The target is the phage protein Gp37/Gp68.

Target sequence: MAKRLKSMGVKQYENGFNLTLAPQMLNHPYKWKSPKTVFVNSMSDLFHELVPLEYIQKVFEVMNNTPQHTYQILTKRSERLKELSKHLKWTNNIWMGVSVEEEKVSFRIKDLINTPAKVKFLSIEPLINPVYNLYLDNIDWVIVGGESGPKARPIEKEWITYVHKECKKKKVPFFFKQWGKPEFNSNPFDPTKVKEHPMYAKGGCELDGKVYRQMPVLIST

Starting binder sequence: MRKLRTADDMNALLLEVLGKVIERTPEVKEIYLNLDIEGDTMYEIATVIDKNGKVHTYTLKGKLIKN

This is the structural model for those sequences.
């Protein structure tokens, strides 16, 4: 199996598509027969100033030519995204998002809405400070989550419910991922419930007894 | 360390990391691609979740060269 996959990869590289940039790169996503959701996350990201536009264009071309896959791209570099977006080809399978983990970076929302992506989303994670003045016009999805891990900072219920209320006003799908740790959940911790709820180690995902894991509404066809 | 001068060099790095995913992960449910830059070093990172929920991470790096 490993030998066959290597041979196929090398062979497709040699056969190449009409793109001269990276024929083998074009072949890898095309080998995935079933639809995939591909998350393109960031700490330093695809829109980093040292990443040339030509490379970003090659990545977009692969995404454009594999419409059976959904690509979720996340960036903190919303200004460069805005500047470069007119030089990129956008197909409906590309979901574009920005990180809005605190209010002072809410300018990223305005940069995002100027991009022609079919689905525009906000990632408010880790939510470690309130994010007031949330601008949701032309936003299709909002993800909220607490920080996890040994040095995770706490999340407050009031920060979550503010975002949820803004989403409800604008009829924007709301996805609450997790509290981050059991002690961050506003309900009293019951150590015996860790075995009853798989998400309990990350504080669960219930908000007032409900789960909110809504997805974007796709208006295709 | 691989030298990354052109967009083709950067794409080759990405393709190699994706090749490791295909070769070494029998069934993939979710794929997370991260591009990270620290100084002049570019990292292509693929984190995959297989059908059993096990997480696999593949990382390649190269040095960004100007000119």
């Amino acid at each position: 199996m490993a030998k066959r996959l290597k041979s196929m990869g090398v062979k497709q590289y040699e056969n190449g598509f009409n793109l001269t940039l990276a024929p083998q790169m074009l072949n890898h996503p095309y080998k995935w027969k079933s639809p995939k959701t591909v998350f393109v996350n960031s700490m330093s990201d695809l829109f980093h100033e040292l990443v040339p536009l030509e490379y970003i264009q090659k990545v977009f071309e692969v995404m454009n030519n594999t419409p059976q896959h959904t690509y979720q791209i996340l960036t903190k570099r919303s200004e460069r995204l805005k500047e470069l977006s007119k030089h990129l080809k956008w197909t409906n399978n590309i979901w574009m998002g920005v990180s809005v983990e605190e209010e002072k970076v809410s300018f990223r929302i305005k940069d995002l809405i100027n991009t022609p992506a079919k689905v525009k989303f906000l990632s408010i994670e880790p939510l470690i400070n309130p994010v007031y003045n949330l601008y949701l016009d032309n936003i299709d999805w909002v993800i909220v989550g607490g920080e996890s891990g040994p040095k995770a900072r706490p999340i407050e219920k009031e920060w979550i419910t503010y975002v949820h209320k803004e989403c409800k006003k604008k009829k924007v799908p709301f996805f609450f991922k997790q509290w981050g740790k059991p002690e961050f959940n506003s309900n009293p911790f019951d150590p015996t419930k860790v075995k009853e709820h798989p998400m309990y180690a990350k504080g669960g995902c219930e908000l007032d007894g409900k789960v909110y894991r809504q997805m974007p509404v796709l208006i295709s066809t | 360390m691989r030298k990354l001068r052109t967009a083709d060099d950067m794409n080759a790095l990405l393709l190699e990391v994706l090749g490791k995913v295909i070769e070494r992960t029998p069934e993939v449910k979710e794929i997370y691609l991260n591009l990270d830059i620290e100084g002049d070093t570019m990292y292509e990172i693929a984190t995959v979740i297989d059908k059993n929920g096990k997480v696999h991470t593949y990382t390649l790096k190269g040095k960004l060269i100007k000119n």

All structures and changes in binding described here come from computation, not experiment.

Q: In the starting binder, Asp8 forms a salt bridge with target Lys58, Asn11 touches target Tyr55 and Lys58, Leu18 meets target His28, and Leu64 meets target Leu50. What does Asp8Pro/Asn11Glu/Leu18Ser/Leu64Val do?

A: The design ranks far worse and cannot be placed reliably on the target. Proline may disturb the helix as well as remove the salt bridge, but no substitution can be singled out.

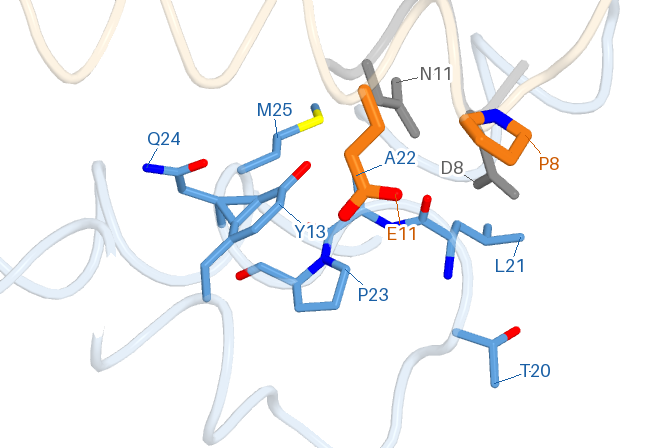
Asn11Glu and Asp8Pro are overlaid on the starting complex near target Thr20 to Met25, with old side chains gray, new ones orange and target residues blue. Here and below, any dashes link polar atoms that lie close in one sampled model; the description keeps to bonds found in a majority of the models.

Q: What happens with Asn11Phe alone, at the helix position touching target Tyr55 and Lys58?

A: It is predicted to bind far better and becomes the running best. Phe11 keeps both contacts and adds target Leu26, Val59 and Val62. An aromatic ring probably suits this largely nonpolar patch better than a polar amide.

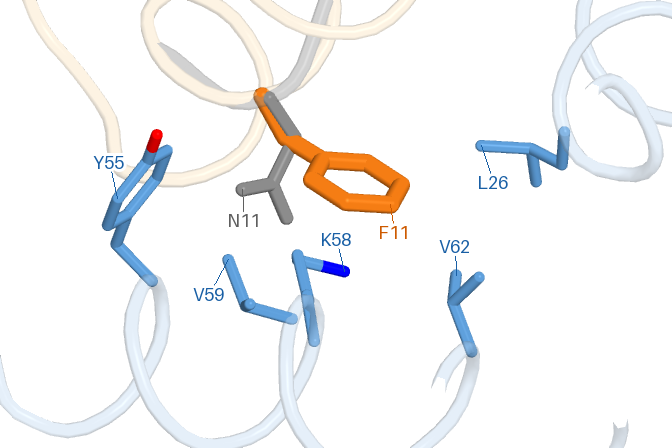
Asn11Phe is shown with target Leu26, Tyr55, Lys58, Val59 and Val62.

Q: Binder Leu14 grazes target Tyr55 and Val59, Gly19 grazes target His28, Lys20 has no lasting contact, and Asp36 hydrogen-bonds to target Ser44. How does Leu14Trp/Gly19Ser/Lys20Ile/Asp36Lys fare?

A: It ranks better, and all four substitutions join the running best. Trp14 rests against target Tyr55, Val59 and Val62. Ser19 only brushes target Leu21, Lys36 brushes target Asp45, and Ile20 has no stable partner. Fuller nonpolar packing may explain the gain, though this design cannot assign credit.

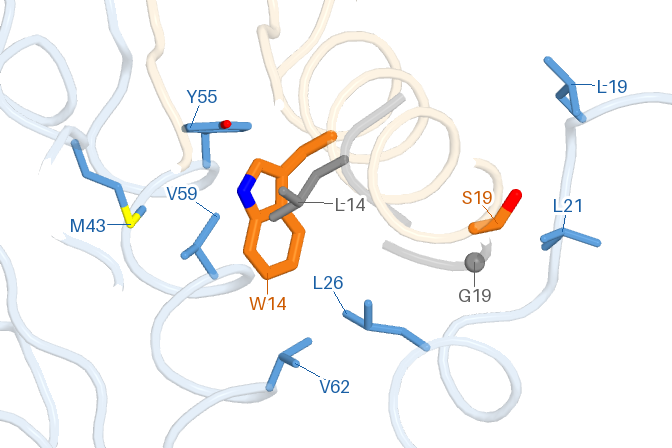
Leu14Trp and Gly19Ser appear with target Leu21, Tyr55, Val59 and Val62.

Q: Binder Trp14 now lies against target Tyr55, Val59 and Val62. What follows from Trp14Ile?

A: Predicted binding is far worse. Ile14 makes only glancing contact with target Tyr55, suggesting that this position needs reach as well as hydrophobicity.

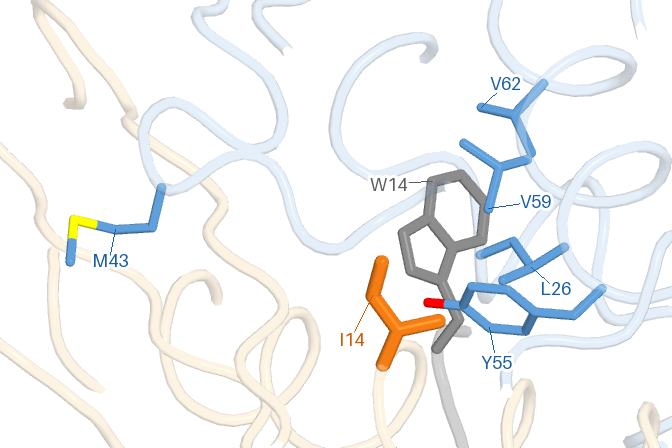
Trp14Ile is shown with target Tyr55, Val59 and Val62.

Q: On the binder's first strand, Glu30 leans on target Phe39. What does the charge reversal Glu30Arg do?

A: The design ranks about the same and is not kept. Arg30 also leans on target Phe39, so the contact probably depends on the side chain's carbon stem more than its charge.

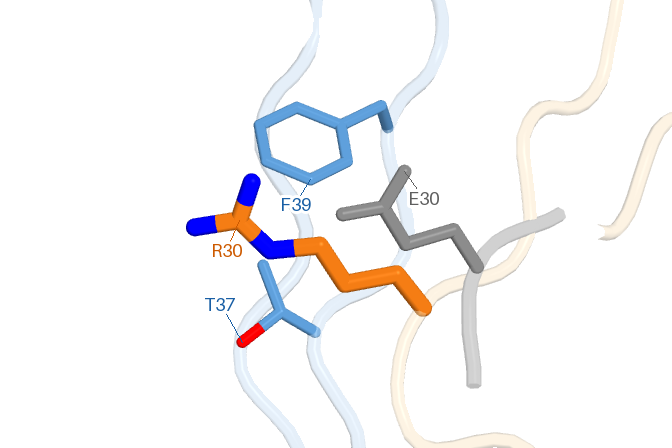
Glu30Arg appears beside target Thr37 and Phe39.

Q: Further along that strand, Asn34 touches target Ser42. How does Asn34Asp compare?

A: Predicted binding is essentially unchanged, and Asn34 stays. The similarly sized Asp34 touches target Asn41 instead. The binder resettles and gains backbone hydrogen bonds to target Lys36 and Thr37, without evident benefit.

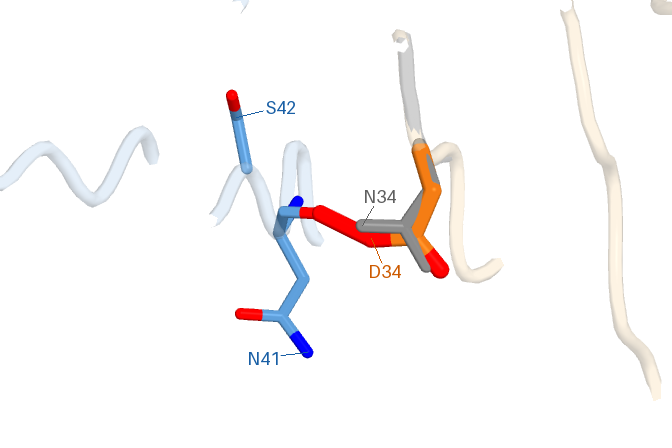
Asn34Asp is shown with target Asn41 and Ser42.

Q: Binder Leu15 touches target Leu26, Leu18 now lacks a regular partner, Asn34 meets target Ser42, and Leu35 sits against target Asp45, Val51 and Tyr55. What about Leu15His/Leu18Trp/Asn34Gln/Leu35Met?

A: This ranks worse than the running best. His15 meets target Met25, Trp18 reaches target Pro29 and Trp32, and Gln34 only skims target Ser42. Met35 contacts target Asp45, Leu46 and Val51 but leaves Tyr55, one possible cost among several changes.

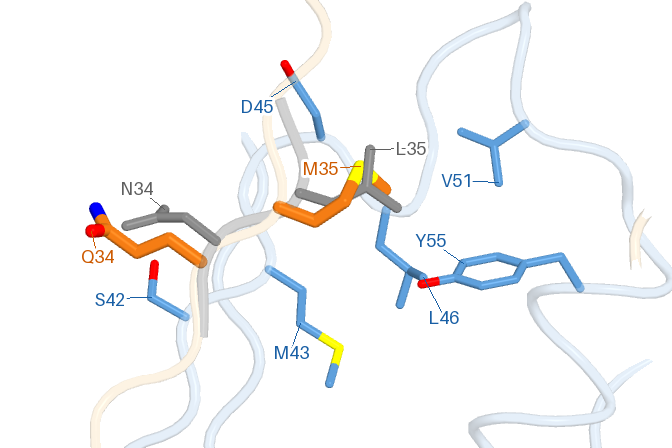
Leu35Met and Asn34Gln appear with target Ser42, Asp45, Leu46, Val51 and Tyr55.

Q: Binder Trp14 covers target Tyr55, Val59 and Val62, Ser19 brushes target Leu21, and binder Ile20 and Ile22 have no lasting contacts. How does Trp14Ala/Ser19Gly/Ile20Lys/Ile22Gln do?

A: It is predicted to bind far worse. Ala14 scarcely reaches target Tyr55, Gln22 grazes target Ala22, and binder Gly19 and Lys20 have no stable partners. Losing the large ring is the likeliest cause, given Trp14Ile.

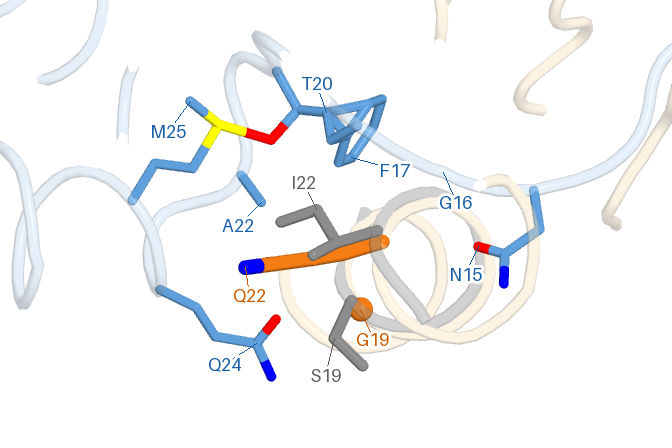
Ile22Gln and Ser19Gly are shown near target Thr20, Ala22, Gln24 and Met25.

Q: Arg24, in the binder's helix, makes no consistent target contact. What is the effect of Arg24Lys?

A: The ranking hardly moves, and Arg24 is retained. Lys24 likewise finds no partner, as might be expected of a charge-preserving swap outside the interface.

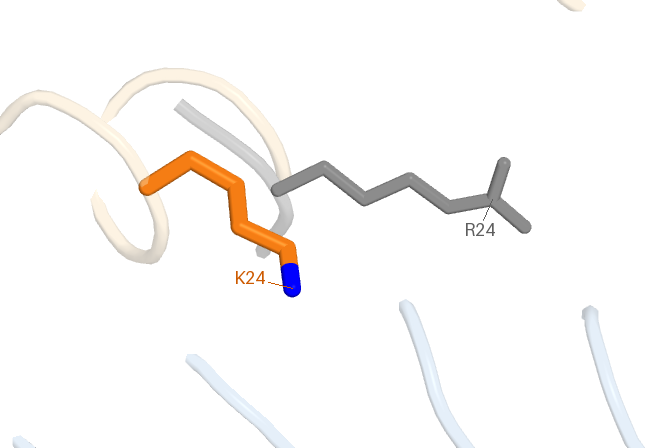
Arg24Lys is shown with no target residue near enough to draw.

Q: Binder Ile22 also lacks a lasting contact. What does Ile22Ala do?

A: It ranks about level with the running best and is not adopted. Ala22 meets target His28 and binder Leu18 meets target Trp32, but these added contacts appear to bring no net gain.

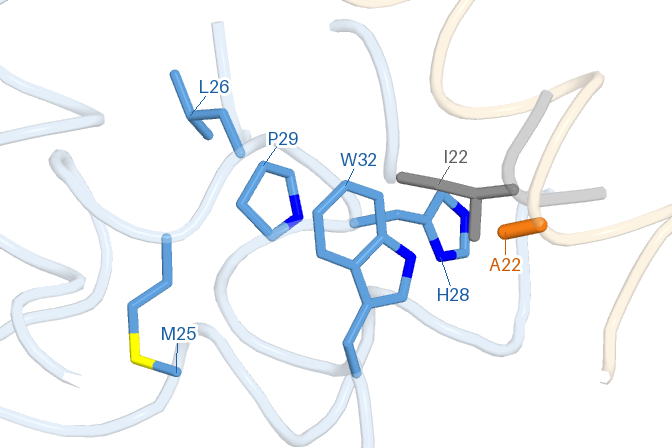
Ile22Ala appears with target His28, Pro29 and Trp32.

Q: Binder Leu15 touches target Leu26, Glu16 has no regular partner, Lys29 grazes target Thr37, and Leu33 rests on target Val40. How does Leu15Ile/Glu16Asp/Lys29Ile/Leu33Arg fare?

A: The design ranks far worse, with no dependable binding arrangement. Putting a charged arginine against target Val40 is a plausible cause, but there are no reliable contacts to confirm it.

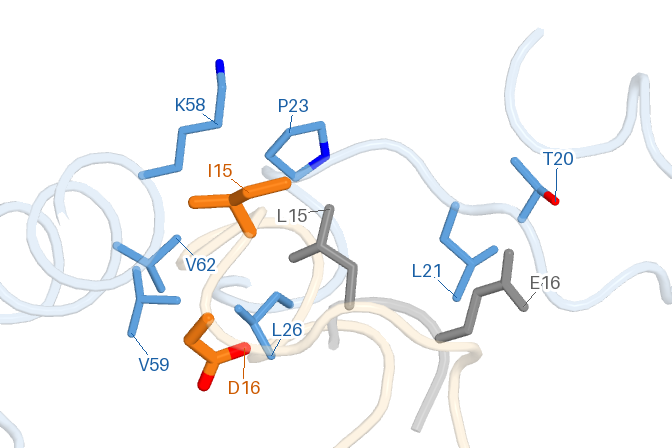
Leu15Ile and Glu16Asp are overlaid on the running best's complex near target Leu21, Leu26 and Val62.

Q: Binder Leu18 has no stable contact, Asn34 touches target Ser42, Lys36 brushes target Asp45, and second-strand Glu44 hydrogen-bonds to target Tyr55. What comes of Leu18His/Asn34Gln/Lys36Thr/Glu44Leu?

A: Binding is predicted to be far worse. His18 meets target Pro29, while the other new residues make only faint contacts. Leucine's side chain cannot hydrogen-bond to target Tyr55, and binder Met42 also loses that ring, which together may contribute to the drop.

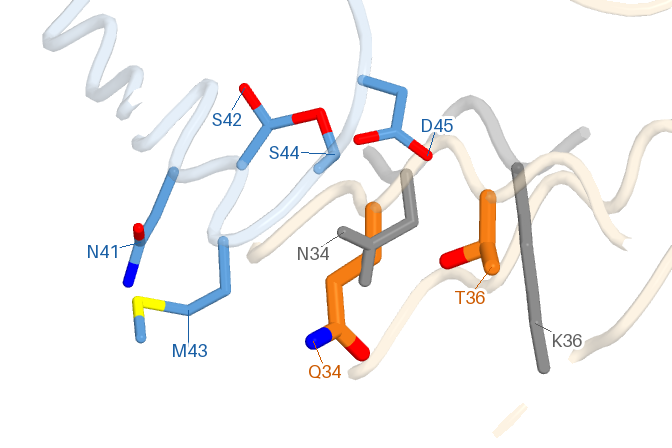
Asn34Gln and Lys36Thr are shown along target Asn41 to Asp45.

Q: Binder Met10 touches target Pro52 and Tyr55, Ile22 lacks a partner, Leu35 meets target Asp45, Val51 and Tyr55, and loop residue Leu64 meets target Leu50. What about Met10Glu/Ile22Glu/Leu35Ser/Leu64Arg?

A: It ranks far worse. Binder Glu10 and Arg64 keep their predecessors' partners, Glu22 skims target Lys31 and Trp32, and Ser35 hydrogen-bonds to target Asn41, Ser44 and Tyr55. The new polar bonds probably cannot repay the loss of hydrophobic side chains.

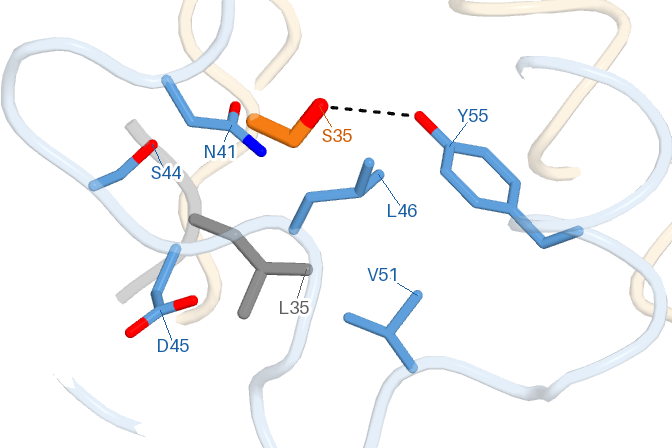
Leu35Ser appears with target Asn41, Ser44, Val51 and Tyr55.

Q: Binder Ala7 touches target Glu54 and Tyr55, and Leu35 touches target Asp45, Val51 and Tyr55, while binder Leu18 and Ile22 lack lasting contacts. How does Ala7Phe/Leu18Ile/Ile22Leu/Leu35Val compare?

A: This design is predicted to bind far worse. Phe7 meets target Pro52 and Glu54, binder Ile18 and Leu22 reach target Trp32, and Val35 lies against target Leu46. Binder positions 7, 35 and 42 all lose target Tyr55, and Leu64 loses target Leu50, suggesting that shape matters even among nonpolar residues.

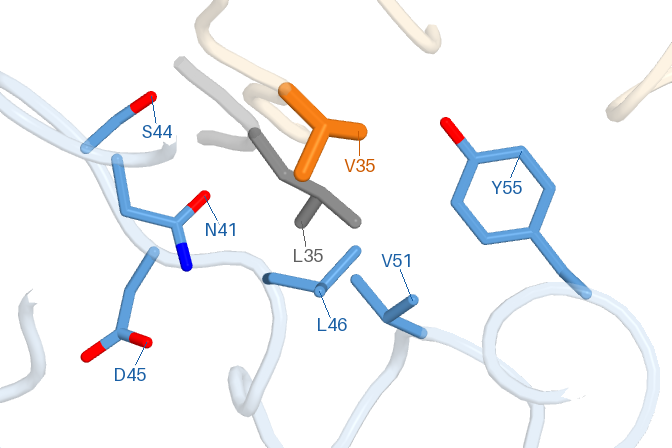
Leu35Val is shown with target Asp45, Leu46, Val51 and Tyr55.

Q: Binder Asp8 forms a salt bridge with target Lys58 and lies near the like charge of target Glu54. What does Asp8Asn do?

A: It ranks much the same, so Asp8 stays. Asn8 hydrogen-bonds to target Lys58, and relief of the repulsion may offset the lost salt bridge.

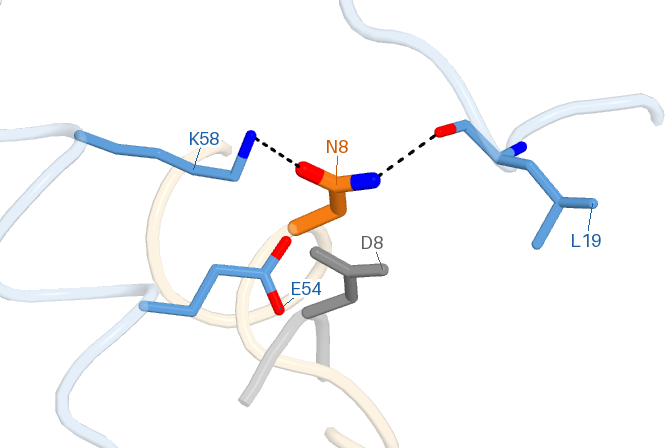
Asp8Asn appears with target Glu54 and Lys58.

Q: What happens with Leu35Tyr, where the leucine sits against target Asp45, Val51 and Tyr55?

A: The design ranks worse. Tyr35 lies along target Ser44, Asp45 and Leu46, giving up Val51 and Tyr55, and binder Met42 loses target Tyr55 too. The larger ring probably fits poorly in leucine's space.

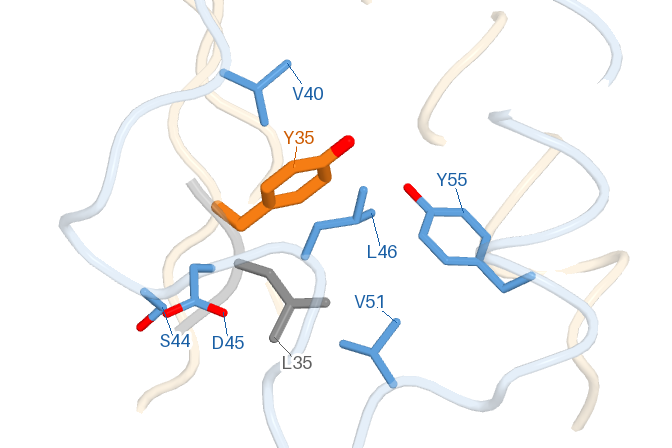
Leu35Tyr is shown with target Ser44, Asp45, Leu46, Val51 and Tyr55.

Q: Binder Ser19 lightly touches target Leu21. How does Ser19Gly fare alone?

A: Predicted binding is about the same, and Ser19 remains. Gly19 makes a backbone hydrogen bond to target His28. The serine therefore seems to have added little to the earlier gain.

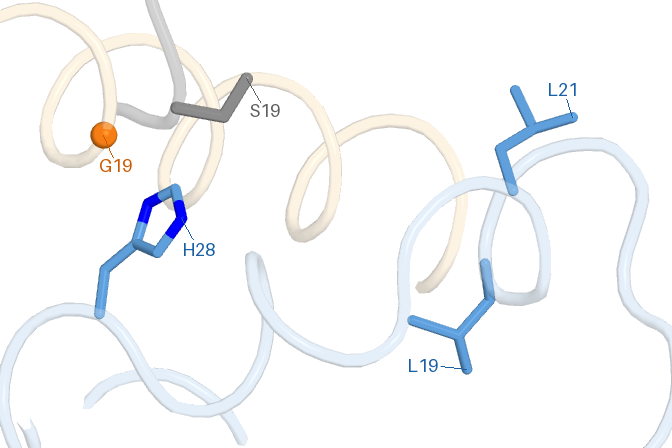
Ser19Gly appears with target Leu19, Leu21 and His28.

The best design overall carries Asn11Phe/Leu14Trp/Gly19Ser/Lys20Ile/Asp36Lys. It ranks far better than the start, and its interface is predicted with confidence.

Final sequence: MRKLRTADDMFALWLEVLSIVIERTPEVKEIYLNLKIEGDTMYEIATVIDKNGKVHTYTLKGKLIKN

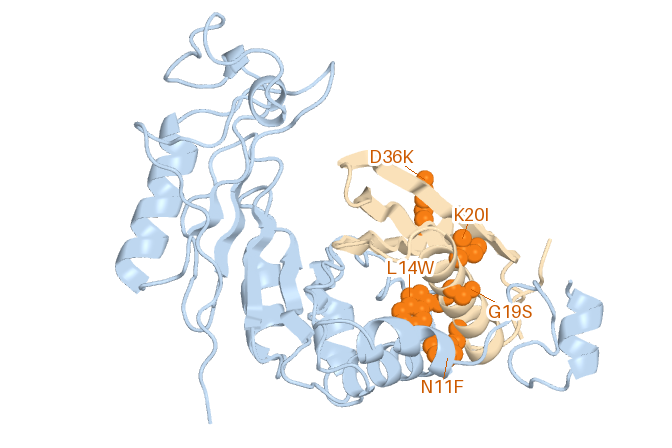
The final complex shows the target in pale blue and the binder in pale orange, with side chains changed from the start as orange spheres.

The predictions favor large aromatic side chains at binder positions 11 and 14, covering target Tyr55, Val59 and Val62. At binder position 35 they favor leucine against target Val51 and Tyr55: every design replacing it ranks worse, though only tyrosine is tried alone. Binder Ala7, Met10, Met42 and the hydrogen-bonding Glu44 also surround target Tyr55, while nonpolar Leu33 and Leu64 meet target Val40 and Leu50. These look worth preserving, although their individual contributions are untested.

Binder positions 8, 19, 22, 24, 30 and 34 tolerate the single substitutions tried. The predictions argue against shrinking Trp14, trading contact with target Tyr55 for contacts elsewhere and, less certainly, putting proline in the helix or charges on the nonpolar binding face.